The surface this binder covers is a mostly helical face of a TetR family transcriptional regulator from Anoxybacillus flavithermus. Aliphatic side chains, a methionine and a tryptophan form a hydrophobic patch there, bordered by polar and charged residues.

Target sequence: MAQKIDSIFDELATMHEQLGREVAKAVLHIHTRKTKEAGWLAPLHDVLTRLFEEGKRCGHVRTKQSASTLAHIAMQLYVGALHLWMFSYVTDPLATFMTNAWNMFVHYIEKEGD

The starting design is a 73-residue minibinder: MTEEQESLRNILDVLAGLGDYLKSVPDNGPELRAFVKVYRQRTKRAIKRAEKAGLKFDEEQEKFVKKILESNN

Predicted complex (target, then binder):
Amino acid sequence: MAQKIDSIFDELATMHEQLGREVAKAVLHIHTRKTKEAGWLAPLHDVLTRLFEEGKRCGHVRTKQSASTLAHIAMQLYVGALHLWMFSYVTDPLATFMTNAWNMFVHYIEKEGD
Amino acid sequence: MTEEQESLRNILDVLAGLGDYLKSVPDNGPELRAFVKVYRQRTKRAIKRAEKAGLKFDEEQEKFVKKILESNN
């Protein structure tokens, strides 16, 4: 579960790093202008929800929150990291910066059910 | 299915959704064109990796793959 989700975020981070911070900021502005449409975030949420459901079934996810809620939290972590990175609040590569927050979240959800 | 195959399938599902979104965006400025170019490059790379790993595409995925590989137009 966690490795599969990490692979998704690594691909997305690599894509944004290849664009560069300035282009990524401009594209973010375009995305925000489509406020009435789900956009690509709905497919991302669907895939992540499926993966968190798998994690619950196999015992990797031990928290009480729904798979859908966990998927939203994971998306919040990624979007937040992306935002701070593209506005140059951090000098780290996006993938590195995202991985720190992601690892803390995974640690929490894997330990809670003991 | 192997862990690599499953990971690439999930990545391609996300990329397919992103592709559908990009088609819906009417704004064709230089920043969006750069994003589409990077999207196509990364998606082609993921497709080639999935094929090399032996991943079998379902009917919907085959349509997506064919469209990406024909995206020179």

Two binder helices lie against this face. The first runs from target K4 and I8, across V47 and W40, to H31 and K34, while the second covers target E11, M15, L19 and V27. All the structures and binding effects described here are computational predictions, not measurements.

## Trial 1: V14 and S24

With V14->S and S24->D, the design ranks far worse than the start. Binder V14, on the first helix, normally sits among target I8, W40, L44 and V47, and binder S24 hydrogen-bonds to target K34. The variant has no reliable placement, so I cannot read its contacts. A small hydroxyl in that hydrophobic pocket is the likelier culprit, although the two substitutions are not separated. The starting design remains the incumbent, the best so far and the basis for the next trial.

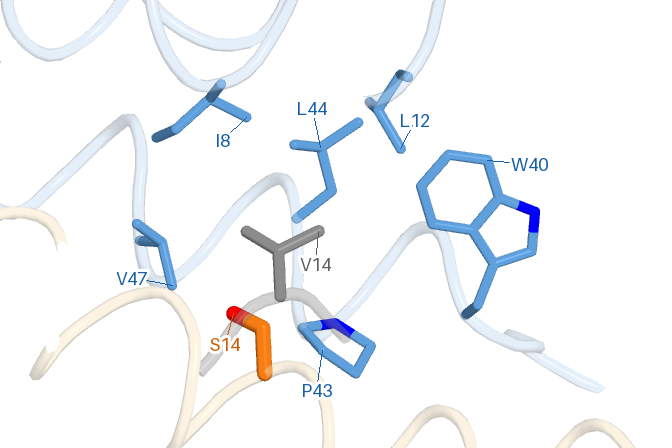
V14->S laid onto the earlier pose, with the old side chain in gray, the new one in orange, and target residues including I8, W40, L44 and V47 in blue. Each close-up shows one of several predicted models, with close polar atoms joined by dashes; the text counts only contacts that most of the models share.

## Trial 2: S24 and L32

S24->G with L32->F leaves predicted binding essentially unchanged. Glycine gives up the hydrogen bond to target K34. Phenylalanine, on the second helix, rests against target I30, which leucine only grazed, and binder N28 joins it there. Either these contacts matter little or the gain offsets the loss. Neither substitution is kept.

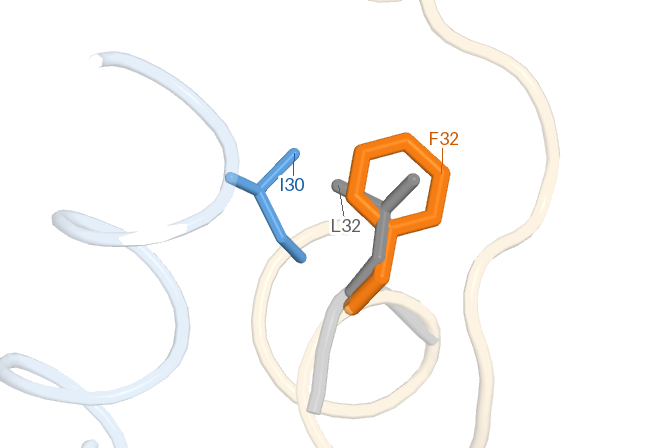
L32->F beside target I30.

## Trial 3: I11 and E31

Together, I11->H and E31->W are predicted to diminish binding. Binder I11 lies against target S7, I8 and E11; histidine hydrogen-bonds to that serine but loses the glutamate. On the second helix, tryptophan keeps target A26 and adds V23. Meanwhile, packing is lost between binder E6 and target K4, and between binder V14 and target I8. Histidine may unsettle the first helix, but I cannot assign the cost to it alone, and the incumbent stays.

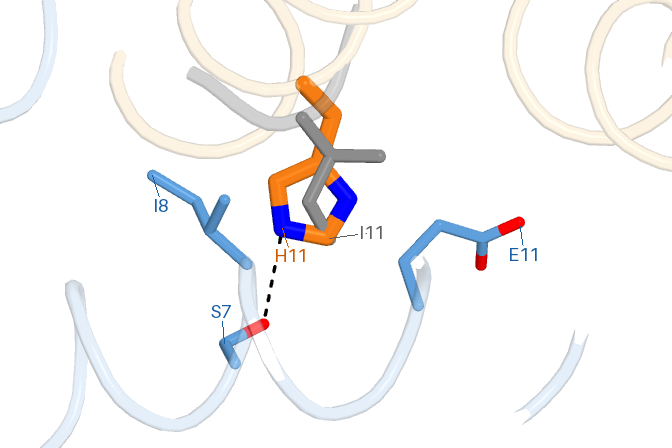
I11->H with target S7, I8 and E11.

## Trial 4: F35

F35->W ranks about level with the incumbent and is not adopted. From the second helix, phenylalanine covers target M15, L19 and V27. Tryptophan holds on to these and reaches target H31 as well. The site appears to have room for a larger ring, with phenylalanine already doing the useful hydrophobic work.

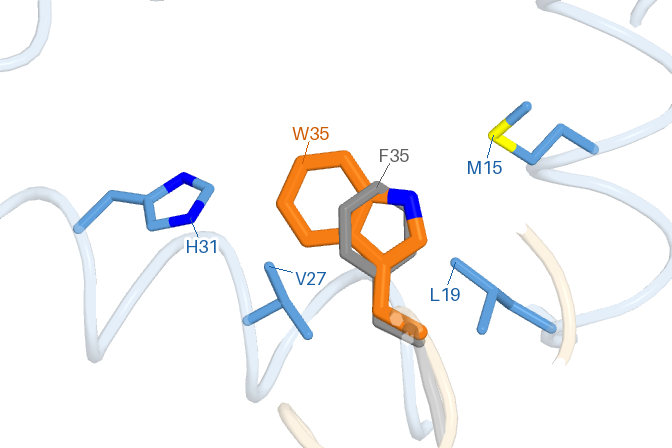
F35->W among target M15, L19, V27 and H31.

## Trial 5: L18

Predicted binding is weaker with L18->G. This first-helix leucine bridges target M15 and W40, whereas glycine only brushes target G39 and W40. Other packing goes too: binder V14 from target I8, binder Y21 from target W40, and binder R42 from target E11. Removing the side chain probably leaves a hydrophobic gap, and glycine may also loosen the helix. Leucine stays.

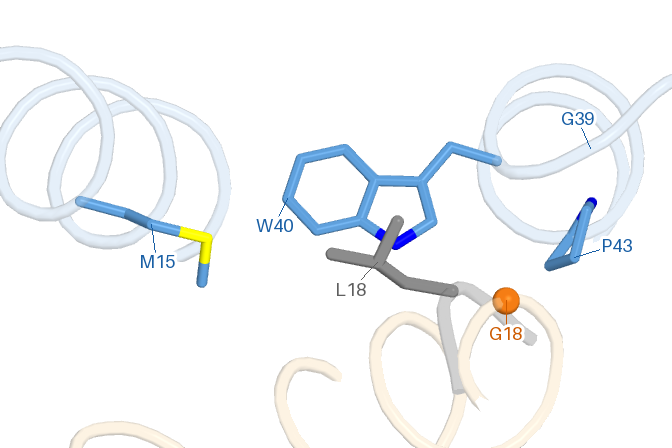
L18->G with target M15, G39, W40 and P43.

## Trial 6: D27 and R42

The pair D27->Y and R42->Q ranks worse and is dropped. Tyrosine, in a binder loop, settles against target I30, which aspartate hardly reached. On the second helix, binder R42 lies along target E11, T14 and M15 and forms a salt bridge with the glutamate. Glutamine keeps that packing and hydrogen-bonds to target E11 and the backbone of E11 and M15, but carries no charge. Losing the ion pair is a plausible cause, though binder R49 picks up its own bridge to target E11 and the tyrosine could share the blame.

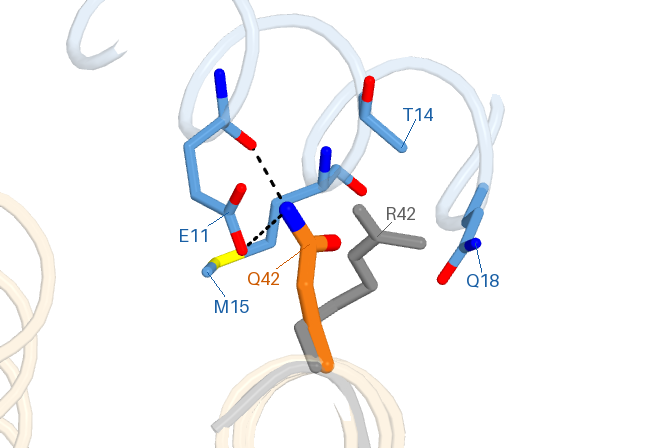
R42->Q facing target E11, T14, M15 and Q18.

## Trial 7: V14

V14->E is predicted to diminish binding sharply. Valine's neighbours, target I8, W40, L44 and V47, offer a carboxylate little to replace the water it would shed, and the variant cannot be docked with any certainty. This time the position is changed alone, which supports the idea that it needs a nonpolar side chain. The incumbent keeps its valine.

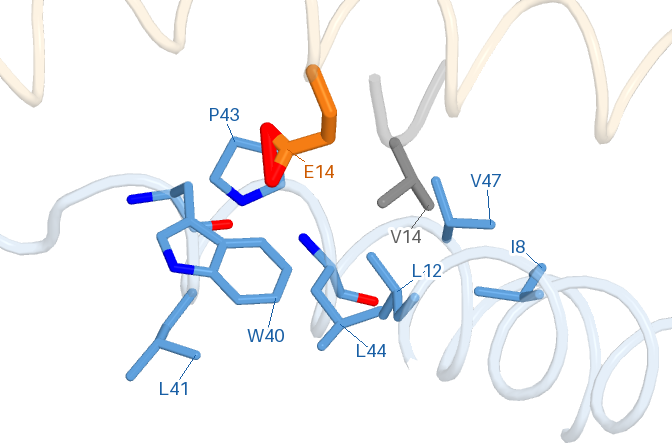
V14->E laid onto the earlier pose, among target residues including I8, W40, L44 and V47.

## Trial 8: D13 and A34

After D13->Y and A34->M, predicted binding is about the same. On the first helix, tyrosine trades the aspartate's salt bridge with target R50 for contact with target P43 and V47. On the second, methionine reaches target V23, which alanine scarcely met. Binder V14 slips off target I8, and binder Y21 off target G39. Contacts are redistributed with no evident profit, and the incumbent holds.

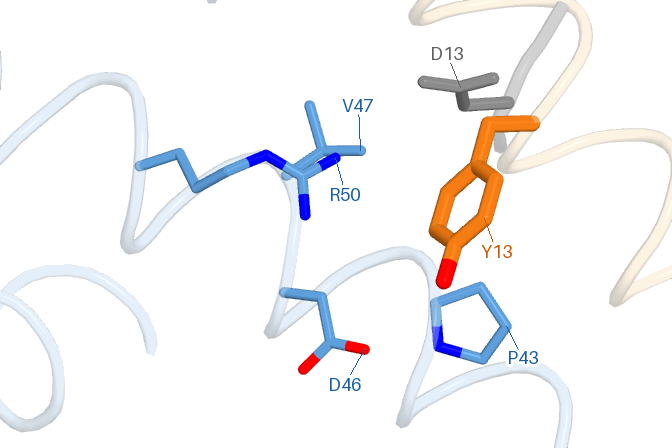
D13->Y near target P43, D46, V47 and R50.

## Trial 9: Y21

Y21->G leaves predicted binding practically unchanged. Late in the first helix, the tyrosine hydrogen-bonds to target H31 and lies across H31, G39 and W40, while glycine retains only a glancing contact with the tryptophan. The contacts do not explain why so large a deletion is tolerated, a reminder that a well-connected residue can be dispensable. With nothing gained, tyrosine is retained.

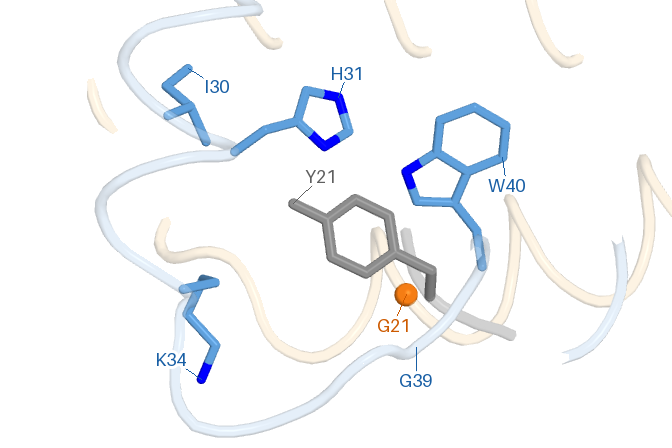
Y21->G with target I30, H31, K34, G39 and W40.

## Trial 10: E6 and V38

Combining E6->D with V38->W makes predicted binding much weaker. In the incumbent, binder E6 forms a salt bridge with target K4, and binder V38 nestles against target M15, Q18 and L19. No trustworthy pose emerges for the variant. I suspect tryptophan is too bulky for the valine's place on the second helix, but the shorter acid may contribute. Both are discarded.

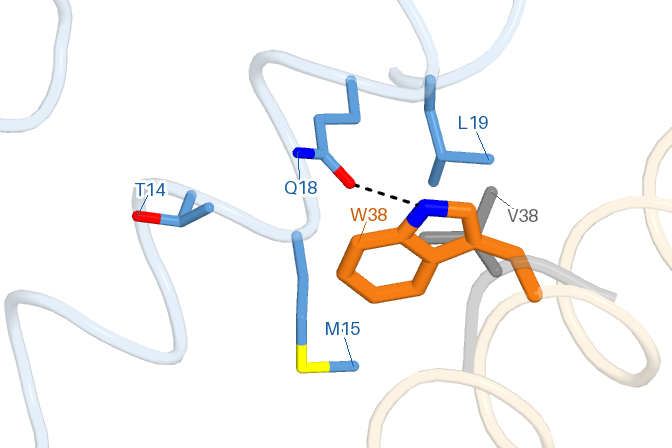
V38->W with target T14, M15, Q18 and L19.

## Trial 11: D13

D13->L ranks no better or worse than the incumbent, which stays. The salt bridge to target R50 disappears, and leucine leans on target V47 instead. As with tyrosine here, a nonpolar contact seems an adequate exchange for the ion pair.

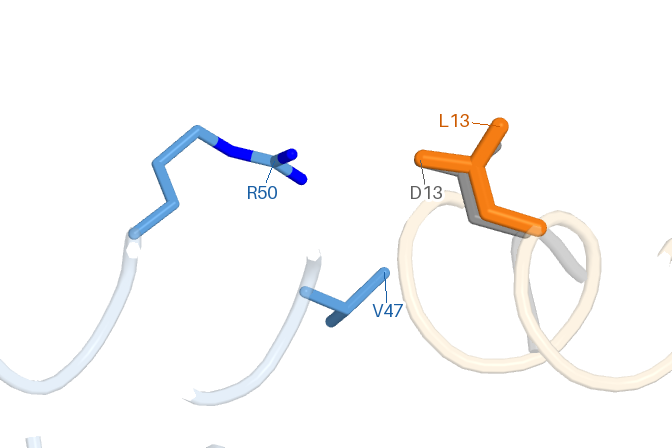
D13->L beside target V47 and R50.

## Trial 12: A34 and F35

Predicted binding hardly moves with A34->L and F35->Y. Leucine engages target V23, much as methionine did. Tyrosine keeps target L19 and V27 and hydrogen-bonds to target H16, but both it and binder V38 lose their packing against target M15. The new contacts may simply balance the lost ones, and neither substitution is carried forward.

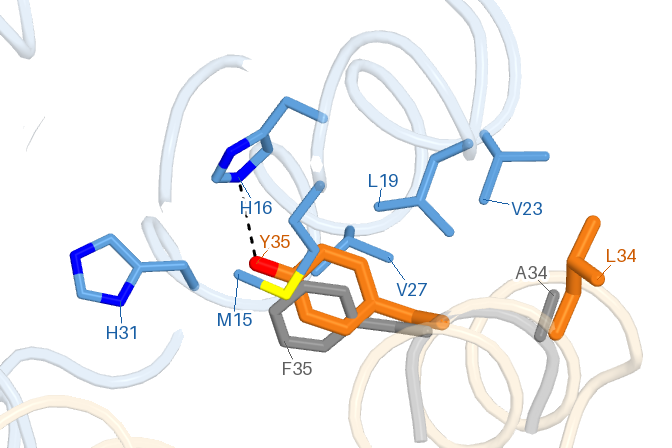
A34->L and F35->Y with target M15, H16, L19, V23, V27 and H31.

## Trial 13: D13

With D13->M, predicted binding is effectively unchanged. Methionine abandons target R50 for V47, and binder V14 loses touch with target I8. Since tyrosine, leucine and methionine all pass here, the aspartate's salt bridge looks optional. The starting design is still the incumbent.

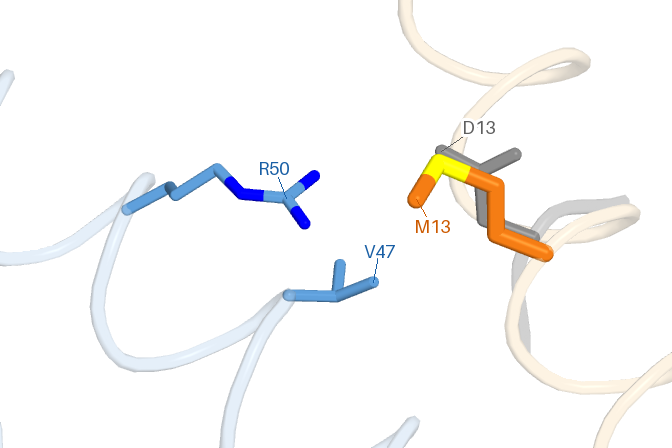
D13->M beside target V47 and R50.

## Trial 14: S7

S7->N is predicted to boost binding. Near the beginning of the first helix, the binder's serine only skims the target's own S7, whereas the longer asparagine sits against it. A neutral polar side chain with more reach plausibly suits this polar edge, though the visible change is modest. This variant becomes the incumbent.

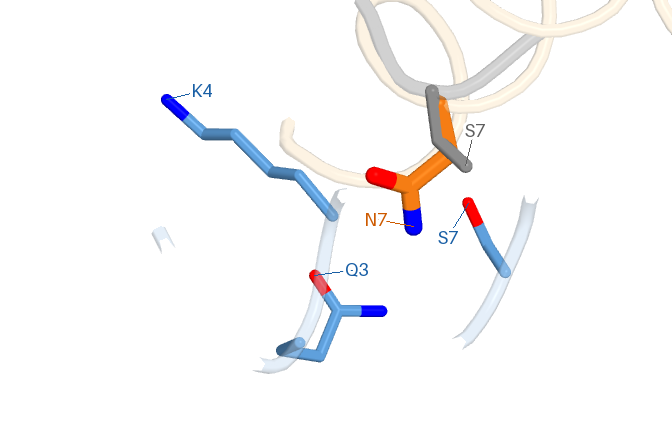
Binder S7->N opposite target Q3, K4 and S7.

## Trial 15: N10 and I11

When N10->S and I11->V are added, predicted binding is improved. In the incumbent, binder N10 touches target I8 and L51 and hydrogen-bonds to R50; serine instead lies against target K4 and I8. Valine preserves the isoleucine's contacts with target S7, I8 and E11.

The new interactions extend toward the start of the helix. Binder E3 now hydrogen-bonds to target Q3, and binder N7 both contacts that glutamine and hydrogen-bonds to the backbone of target K4. My reading is that the smaller side chains let this end settle closer, although neither can take the credit alone. Both pass into the new incumbent.

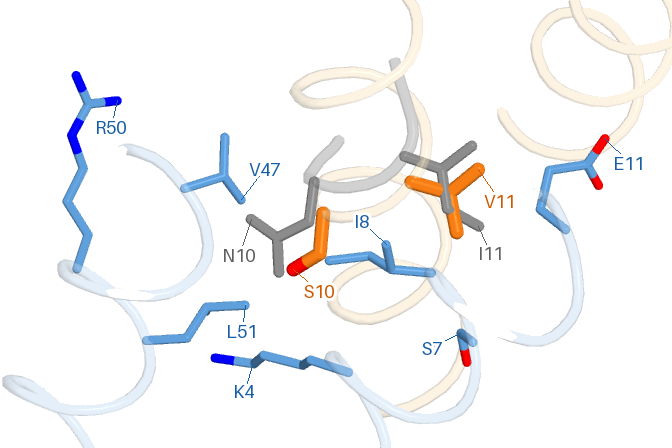
N10->S and I11->V with target residues including K4, S7, I8, E11 and R50.

## Trial 16: R42

R42->K ranks worse, so arginine is kept. Lysine preserves the packing against target E11, T14 and M15 along with the salt bridge. It even adds a hydrogen bond to target T14, while binder Q41 gains one to target Q18. These contacts do not account for the decline. Positive charge alone appears insufficient, and the broad, flat guanidinium group may offer a fit that both lysine and glutamine lack.

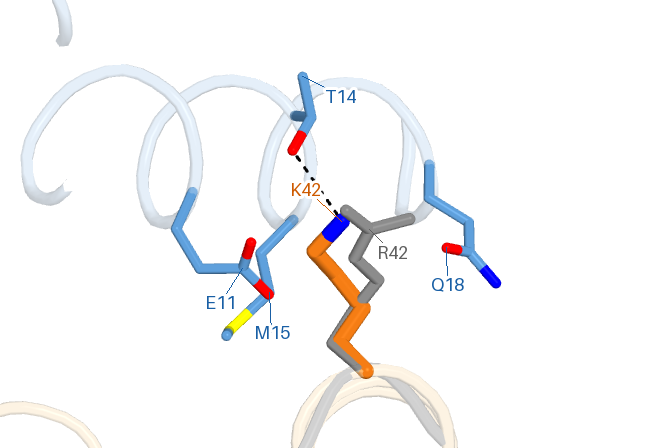
R42->K facing target E11, T14, M15 and Q18.

## Trial 17: S10 and V38

With S10->D and V38->I, predicted binding is greatly reduced. Aspartate leaves the serine's partners, target K4 and I8, to form a salt bridge with target R50 and touch L51. Isoleucine meets the same target M15, Q18 and L19 as valine. Binder N7 gains packing against target K4, and binder L15 against target M15, but binder E3 and N7 both let go of target Q3. The aspartate may draw the first helix away from its improved seating, or the extra bulk at binder position 38 may be unwelcome. The incumbent stands.

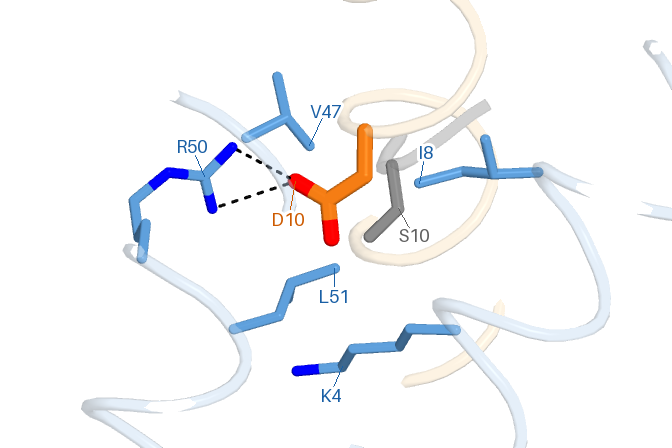
S10->D with target K4, I8, V47, R50 and L51.

The best design overall is the one from trial 15, carrying S7->N, N10->S and I11->V. It ranks better than the start, and its interface is predicted with confidence.

Final sequence: MTEEQENLRSVLDVLAGLGDYLKSVPDNGPELRAFVKVYRQRTKRAIKRAEKAGLKFDEEQEKFVKKILESNN

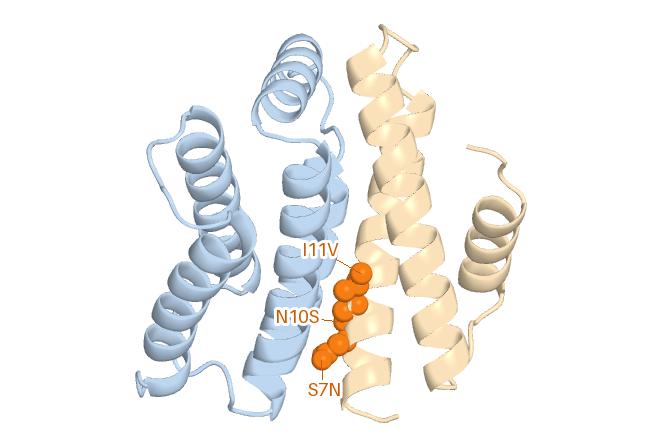
The final complex, with the target in pale blue, the binder in pale orange and the side chains that differ from the start as orange spheres.

Against this target, the predictions favor a hydrophobic centre on the binder's first helix: valine at position 14 against target I8, L44 and V47, and leucine at 18 against target W40. On the second helix they favor arginine at 42, paired with target E11. They accept any of the aromatic rings tried at binder position 35, over target L19 and V27. Valine is the safest choice at binder position 38, beside target M15 and Q18, although the larger residues there were tried only alongside other substitutions.

The predicted gains come from early in the first helix, where asparagine at 7 and the compact combination of serine at 10 and valine at 11 fit the target's stretch from Q3 to E11. Binder positions 13 and 21 are forgiving, and extra hydrophobic bulk at 32 or 34 brings no evident benefit in the pairs tested. The clearest things to avoid in the binder are an acid at 14, glycine at 18 and lysine at 42. On the less direct evidence of paired substitutions, the predictions also discourage serine at 14, aspartate at 10, histidine at 11, glutamine at 42 and added bulk at 38.